# Fitting a minibinder to a cyanobacterial PIN domain

A phenylalanine stood out on the target's surface, the only aromatic side chain in a site rich in leucine and isoleucine. It belonged to a PIN domain-containing protein from Cyanophyceae, and our story concerns a 63-residue minibinder modelled against it. The structures and binding effects you will meet, however believable, were all computed and never measured.

The target sequence: MDNKPPIKVIIDTNLWISFLIGKQLAGLKYLLIEKTLVPIFSPQLLNEINLVTKRPKLQKHFSQRKVQELLELLSIIGLCIEALR

The starting binder: MSFPELILALLKYLIKNKIGEMYAFSEKGGRFSIYFIDKEKKKEYYETLSKKELKEYLKELMQ

The predicted pose of the binder on its target:
Amino acid sequence: MDNKPPIKVIIDTNLWISFLIGKQLAGLKYLLIEKTLVPIFSPQLLNEINLVTKRPKLQKHFSQRKVQELLELLSIIGLCIEALR
Amino acid sequence: MSFPELILALLKYLIKNKIGEMYAFSEKGGRFSIYFIDKEKKKEYYETLSKKELKEYLKELMQ
Repeated sequence: MDNKPPIKVIIDTNLWISFLIGKQLAGLKYLLIEKTLVPIFSPQLLNEINLVTKRPKLQKHFSQRKVQELLELLSIIGLCIEALR
Repeated sequence: MSFPELILALLKYLIKNKIGEMYAFSEKGGRFSIYFIDKEKKKEYYETLSKKELKEYLKELMQ
């Protein structure tokens, strides 16, 4: 168990928003923090999460602090992949 | 169950059983898409499921 490589995961914007609205984000964050999962994302994904979560309709479901904490976590522990040109 | 609840349950199962190396998950219009890659075995798996279908898949998988 100790020497297994971490599993990589790509989650789209819609699913990140669903996790932010729901009650399961903490469970996902636990897997990310313990490095059982490594999130893979693009700068465009982070920007999309940031923009979409600022829509007034969504802000009743979560604080912007919760969003910024998520984005910071992804940036610290994840693998950023530049979009293909 | 919500898609996040189902996805988290699926992730925990896949991790515990060491199925695949890379997962991609997306949701659009109430349908869930799963993509798995196992580079060492050169296998990939792709499926698009409704919430009901995903719930049934997890039920069968966990038994």

That phenylalanine was target Phe19. The binder's first helix ran past it and on across target Leu28, Leu31 and Leu37, while its first strand formed backbone hydrogen bonds with target Lys8, Ile10 and Asp12. Each variant was made by editing the best binder so far, which I will call the template.

## 1. P4A and K18R

With P4A in the first helix and K18R in the following loop, predicted affinity was higher. Binder Ala4 kept the proline's contacts with target Ser18 and Phe19 but let go of Gln24. Binder Lys18 had touched only target Lys4, whereas arginine also reached Ile7 and hydrogen-bonded to the backbone of Pro5. That extra reach may have helped, although neither edit was tested alone. Both entered the template.

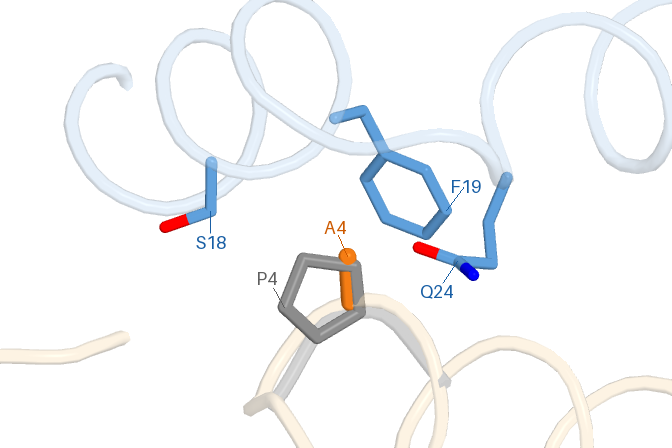
P4A, with the old side chain in gray, the new one in orange, and target Ser18, Phe19 and Gln24 in blue. The close-ups each come from a single predicted structure, whose polar contacts are dashed; the description keeps to bonds found in a majority of the models.

## 2. K12T and F25L

K12T and F25L together were predicted to weaken binding. Helix position 12 only grazed target Leu31, before and after. On the binder's strand, Leu25 kept the phenylalanine's contact with target Val9 and added Ile11 and Leu15. Elsewhere, though, binder Ile15 lost target Leu31, and binder Met22 lost target Ile40. Such losses may have outweighed the local gain, and the template stayed as it was.

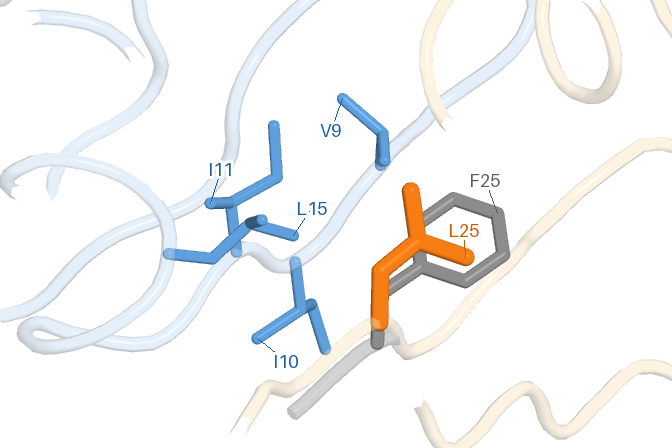
F25L beside target Val9, Ile10, Ile11 and Leu15.

## 3. L11V

The helix edit L11V was computed to be unfavorable and was dropped. Valine still touched target Leu37, as leucine had, and binder Glu5 even gained a hydrogen bond to target Gln24, so the contacts did not explain the result. Valine, one carbon smaller, perhaps filled this hydrophobic space less completely.

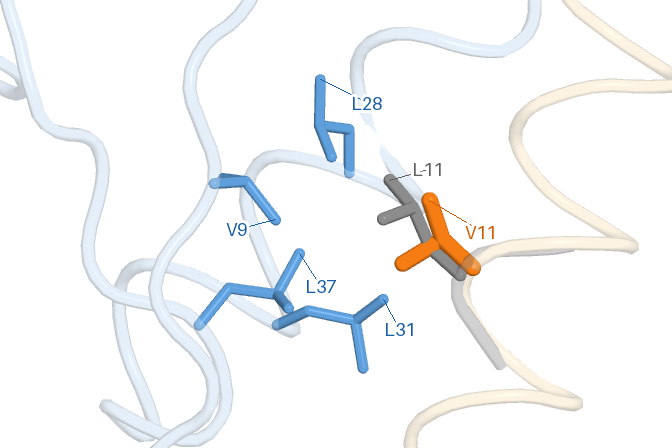
L11V among target Val9, Leu28, Leu31 and Leu37.

## 4. E5R and I15Y

Two helix edits, E5R and I15Y, left predicted affinity about the same. Binder position 5 lay against target Gln24 with either charge. Binder Tyr15 gave up the isoleucine's contacts with target Ile7, Leu31 and Leu37, kept Thr36, and formed hydrogen bonds to Asp2 and the backbone of Lys4. Polar contacts may have roughly repaid the lost hydrophobic ones. Neither edit was kept.

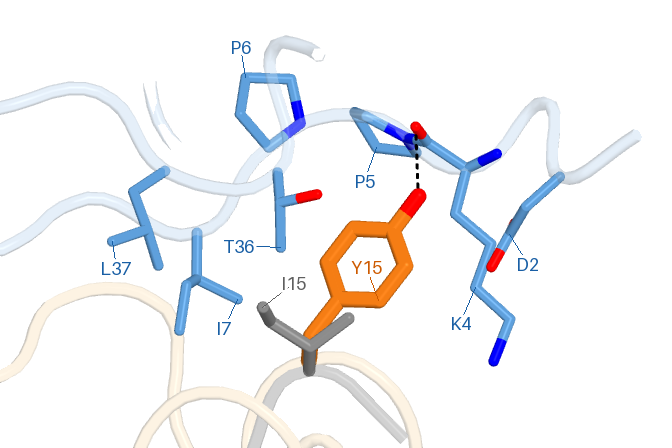
I15Y with target Asp2, Lys4, Ile7, Thr36 and Leu37.

## 5. E5L and L11F

The variant carrying E5L and L11F was expected to be a weaker binder and was set aside. Binder Leu5 stayed against target Gln24. Binder Phe11 reached beyond target Leu37 to Ile11 and Leu28. Touching more residues need not mean fitting better, and the rigid ring may have crowded this space.

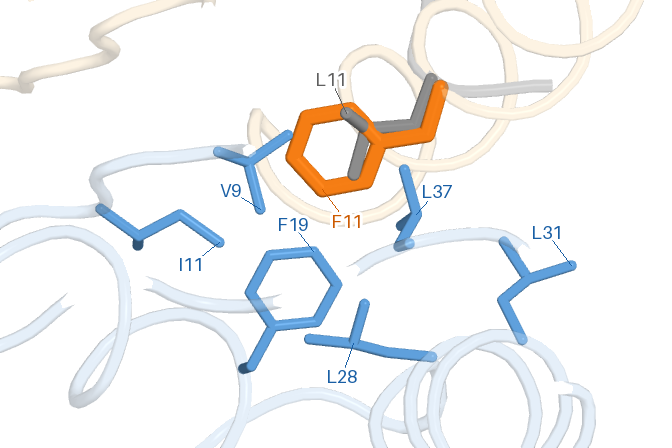
L11F among target Val9, Ile11, Phe19, Leu28, Leu31 and Leu37.

## 6. I7T and F25L

Combining I7T with F25L was predicted to strengthen binding, and both were carried forward. In the binder's helix, Thr7 rested on target Phe19 as isoleucine had. Binder Leu25 preserved the contact with target Val9 and the backbone bonds to Ile10 and Asp12. These unchanged contacts offered no explanation. Notice that F25L had now appeared in both a losing and a winning pair, so its partner edit evidently mattered.

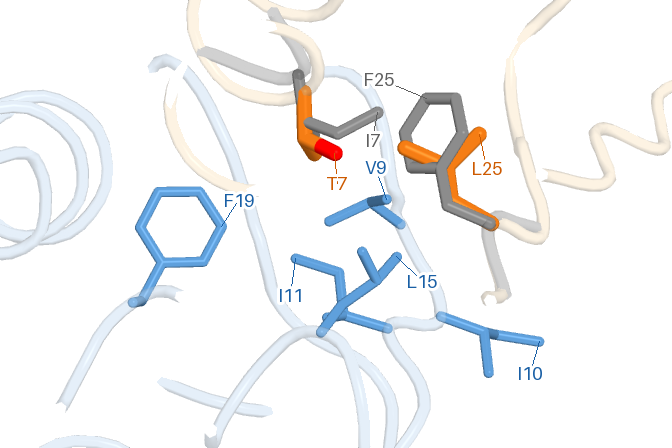
F25L and I7T with target Val9, Ile10, Ile11, Leu15 and Phe19.

## 7. T7F and K28L

T7F with K28L was predicted to be severely damaging. Binder Thr7 had sat against target Phe19, and binder Lys28, on the first strand, had just brushed target Asn14. After the edits, the binder could not be placed reliably, leaving no new contacts to read. Crowding by a ring at position 7 was one possibility, but only a guess. Both edits were discarded.

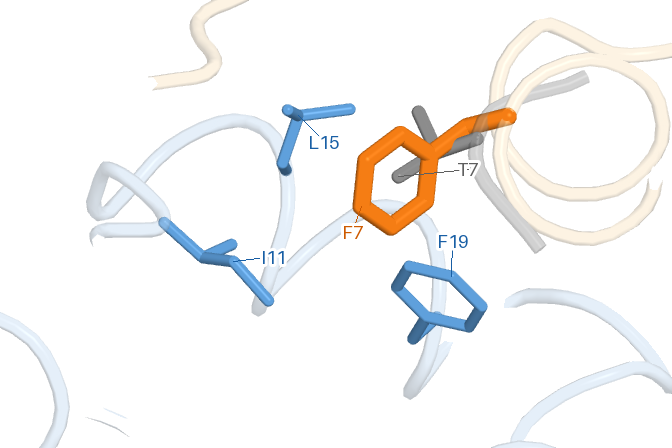
T7F near target Ile11, Leu15 and Phe19.

## 8. L11A and Y23F

Predicted affinity was far lower with L11A and Y23F, so the template stood. Binder Ala11 scarcely reached target Leu37, which leucine had met squarely. On the binder's strand, Phe23 kept the tyrosine's backbone bonds and its contact with target Ile7, adding Val9 and Leu37. A cavity at position 11 seemed the likelier culprit, in keeping with the valine result.

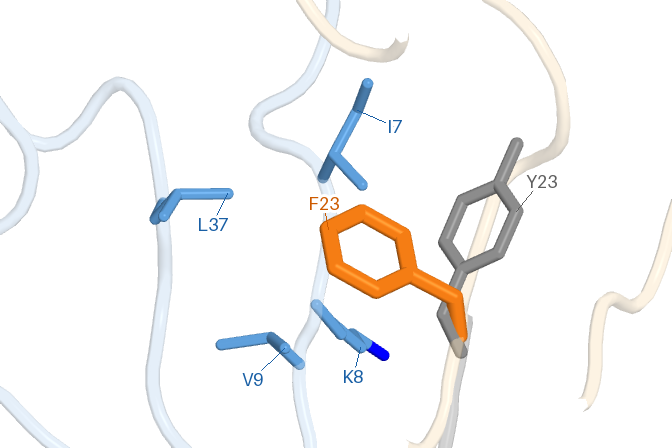
Y23F beside target Ile7, Lys8, Val9 and Leu37.

## 9. I15T and L25N

I15T and L25N were computed to be strongly unfavorable and were rejected. Binder Thr15 held on to target Ile7 and Thr36 but lost Leu31. Binder Asn25 lost target Val9 along with the backbone bonds to Ile10 and Asp12. Both edits put polar groups against hydrophobic surface, which plausibly loosened the strand pairing. Even backbone bonds can depend on the side chains around them.

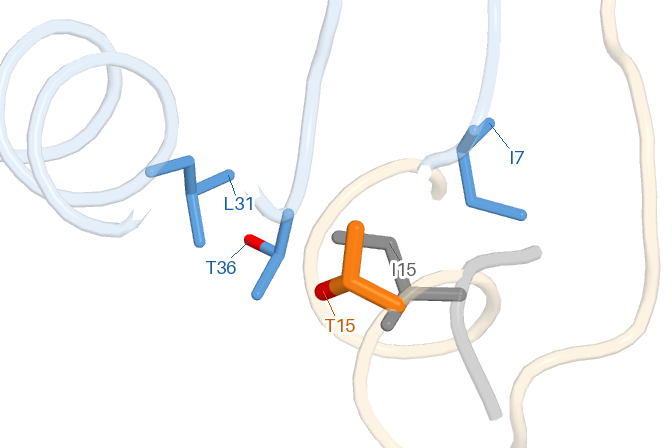
I15T with target Ile7, Leu31 and Thr36.

## 10. L11F and Y23K

Pairing L11F with Y23K gave what was expected to be a much weaker binder. Binder Phe11 added target Val9, Ile11 and Leu28 to its Leu37 contact. Binder Lys23, however, lost target Ile7 and the backbone bonds to Lys8 and Ile10, and binder Arg18 and Glu21 lost their hydrogen bonds too. This unzipping probably added to any cost of the ring. Neither edit went forward.

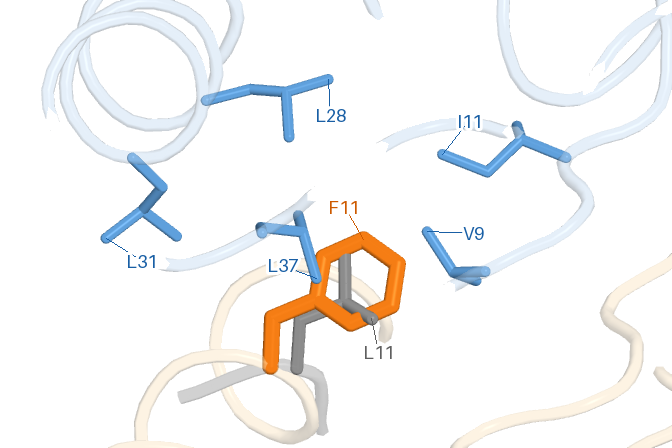
L11F surrounded by target Val9, Ile11, Leu28, Leu31 and Leu37.

## 11. K28R and F32L

K28R and F32L were predicted to weaken binding sharply and were left behind. Binder Arg28 lost the lysine's faint contact with target Asn14. On the binder's second strand, Leu32 actually met target Leu15 more fully than phenylalanine had. Nothing in these contacts accounted for so large a drop.

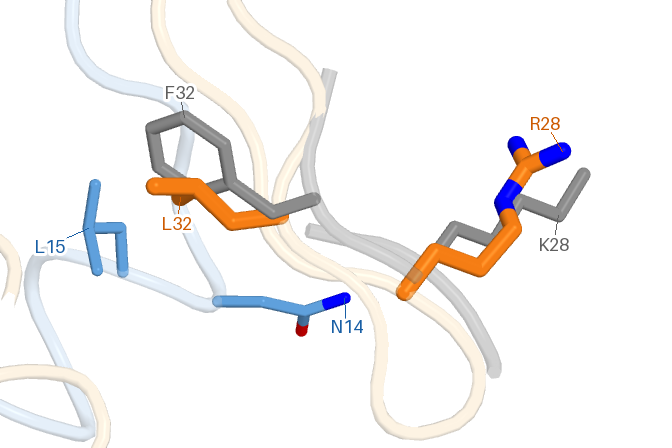
F32L and K28R with target Asn14 and Leu15.

## 12. I19P

The loop edit I19P was predicted to be advantageous and joined the template. Neither isoleucine nor proline made lasting contact with the target. Farther away, binder Phe32 settled onto target Leu15, while binder Ala24 eased off target Ile10. Because proline restricts the backbone, it may have steadied the loop that positioned the helix relative to the strand.

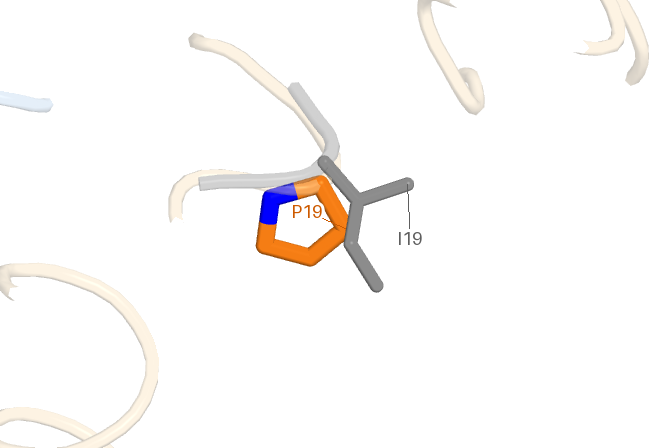
I19P, with no target residue near enough to be drawn.

## 13. E5L and F32Y

E5L and F32Y were predicted to be tolerated, with no clear gain, and were not adopted. Binder position 5 still met target Gln24, and binder Tyr32 lay on target Leu15 as phenylalanine had. Set beside the F32L variant, this hinted that an aromatic ring suited position 32. It also made L11F the likelier source of trouble in variant 5.

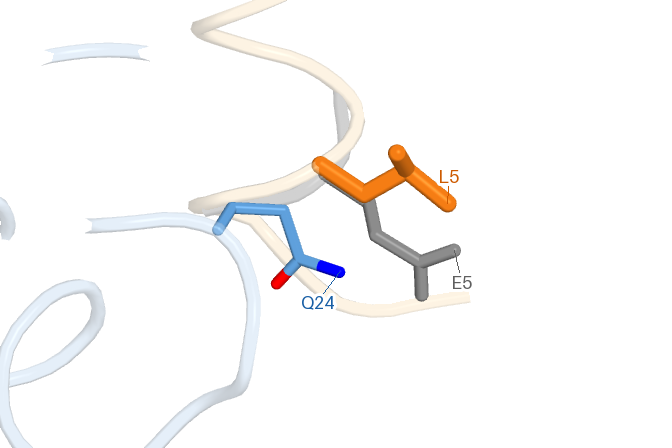
E5L next to target Gln24.

## 14. K28R

On its own, K28R left predicted affinity essentially unchanged, and the template kept its lysine. Either side chain only skimmed target Asn14. That pointed to F32L as the probable cause of the drop in variant 11, with the caution that the template had since acquired Pro19.

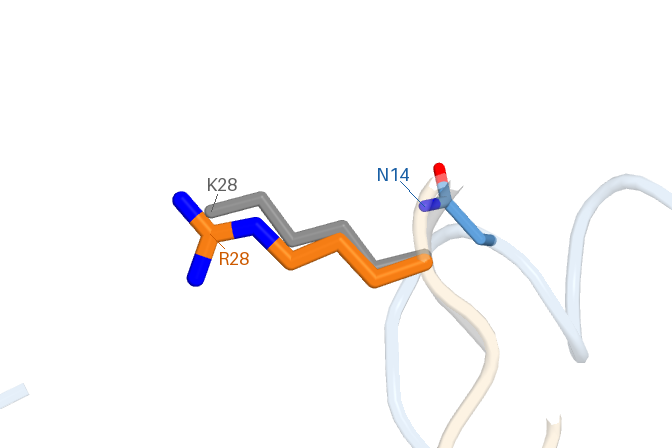
K28R next to target Asn14.

## 15. L25W

L25W was computed to be highly unfavorable and was dropped. Tryptophan preserved the contact with target Val9 and the backbone bonds to Ile10 and Asp12. Along the same strand, however, binder Met22 lost target Lys8 and Ile40. The bulky indole may have been accommodated only by shifting the strand.

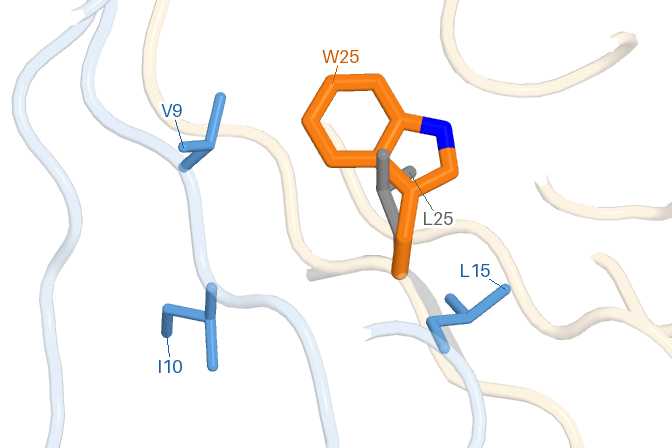
L25W beside target Val9, Ile10 and Leu15.

## 16. A24S and Y35L

With A24S and Y35L, the variant was expected to bind about as well as the template, which was retained. Binder position 24 only brushed target Ile10 as either alanine or serine, and position 35, on the second strand, had no consistent target contact in either form. Presumably neither side chain contributed much to the interface.

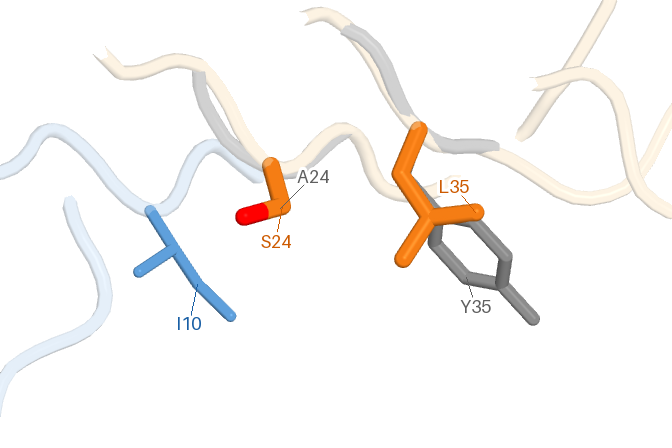
A24S and Y35L with target Ile10.

## 17. A4S and T7V

Predicted affinity was lower after A4S and T7V, and neither was kept. Binder Ser4 stayed on target Phe19 but traded Ser18 for Gln24, while binder Val7 met target Phe19 as threonine had. At a distance, binder Arg18 lost target Pro5 and Ile7, and binder Leu25 lost target Val9. New contacts from binder Lys16 and Pro19 to target Lys4 suggested a shifted fit, which either edit could have caused.

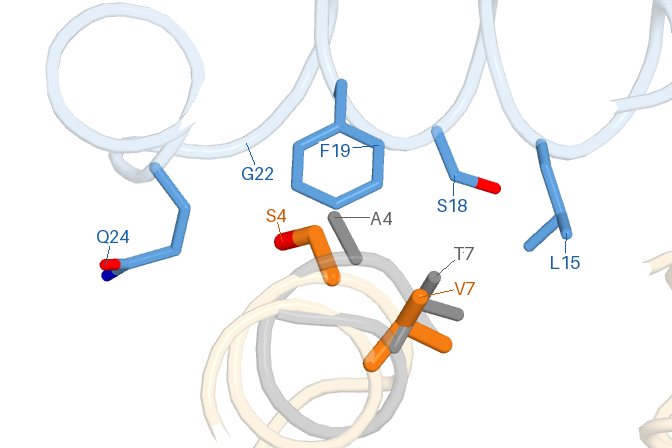
A4S and T7V with target Leu15, Ser18, Phe19, Gly22 and Gln24.

## 18. E5K and L11I

E5K with L11I was computed to be about neutral, so the template did not change. Binder Lys5 remained against target Gln24. Binder Ile11 kept target Leu37 but lost Val9, which binder Tyr23 picked up. Isoleucine branches like valine but is as large as leucine, so hydrophobic volume seemed to matter more here than branching.

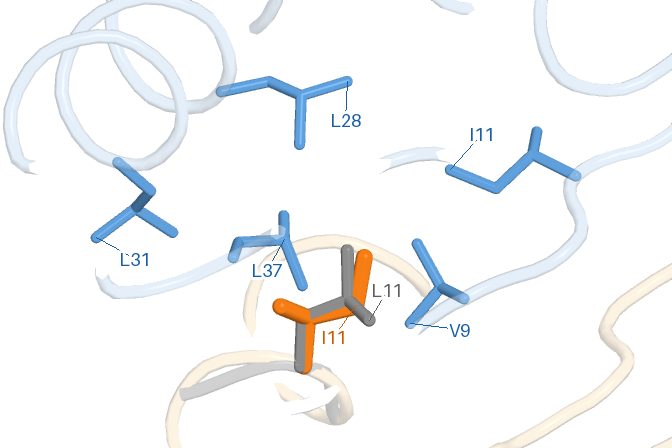
L11I among target Val9, Ile11, Leu28, Leu31 and Leu37.

## 19. L11Q

L11Q was predicted to be very damaging and was rejected. Glutamine still reached target Leu37 but lost Val9, and binder Arg18 lost its hold on target Pro5 and Ile7. Glutamine is close to leucine in size, so the likely cost was burying an amide among side chains that offered it no hydrogen bonds.

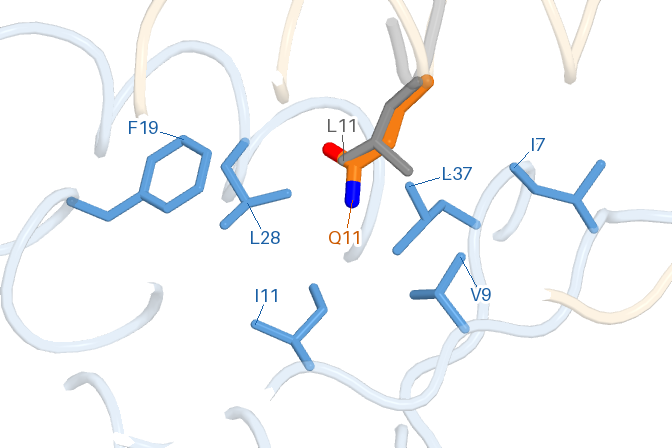
L11Q among target Ile7, Val9, Ile11, Phe19, Leu28 and Leu37.

## What the target wanted

The best design overall was variant 12, which carried P4A, I7T, K18R, I19P and F25L. Its predicted affinity was far higher than the starting binder's, and its interface was modelled with confidence.

Its sequence: MSFAELTLALLKYLIKNRPGEMYALSEKGGRFSIYFIDKEKKKEYYETLSKKELKEYLKELMQ

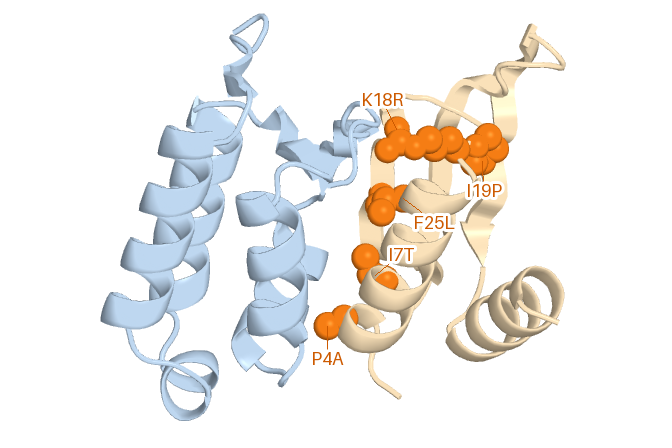
The whole final complex, with the target in pale blue, the binder in pale orange, and side chains that differ from the start as orange spheres.

So what should you take away? The predictions favored a binder that paired a strand with the target's own and laid a helix over the neighboring hydrophobic surface. Binder Glu21, Tyr23, Leu25 and Glu27 supplied backbone hydrogen bonds along the target from Lys8 to Asn14. Their side chains appeared to matter too, with an aromatic ring at binder position 23 against target Ile7 and leucine at 25 against target Val9. Tryptophan at 25 was strongly disfavored, as were the pairs containing binder Lys23 or Asn25.

In the helix, the clearest computed preference was at binder position 11, facing target Val9 and Leu37. Leucine or isoleucine suited it, while variants with smaller, aromatic or polar residues fell behind. Binder Leu8 and Ile15 completed that hydrophobic face. Beside target Phe19, the favored design had the compact Ala4 and Thr7, though each arrived with another edit.

The predictions also favored a loop with proline at binder position 19 and, less certainly, arginine at 18 reaching the target backbone. An aromatic ring at binder position 32, over target Leu15, looked worth keeping. Binder positions 5, 24 and 35 seemed to leave room for change, and 28 accepted arginine. Above all, the predictions favored keeping the hydrophobic center snugly filled, and avoiding cavities, oversized rings and polar side chains there.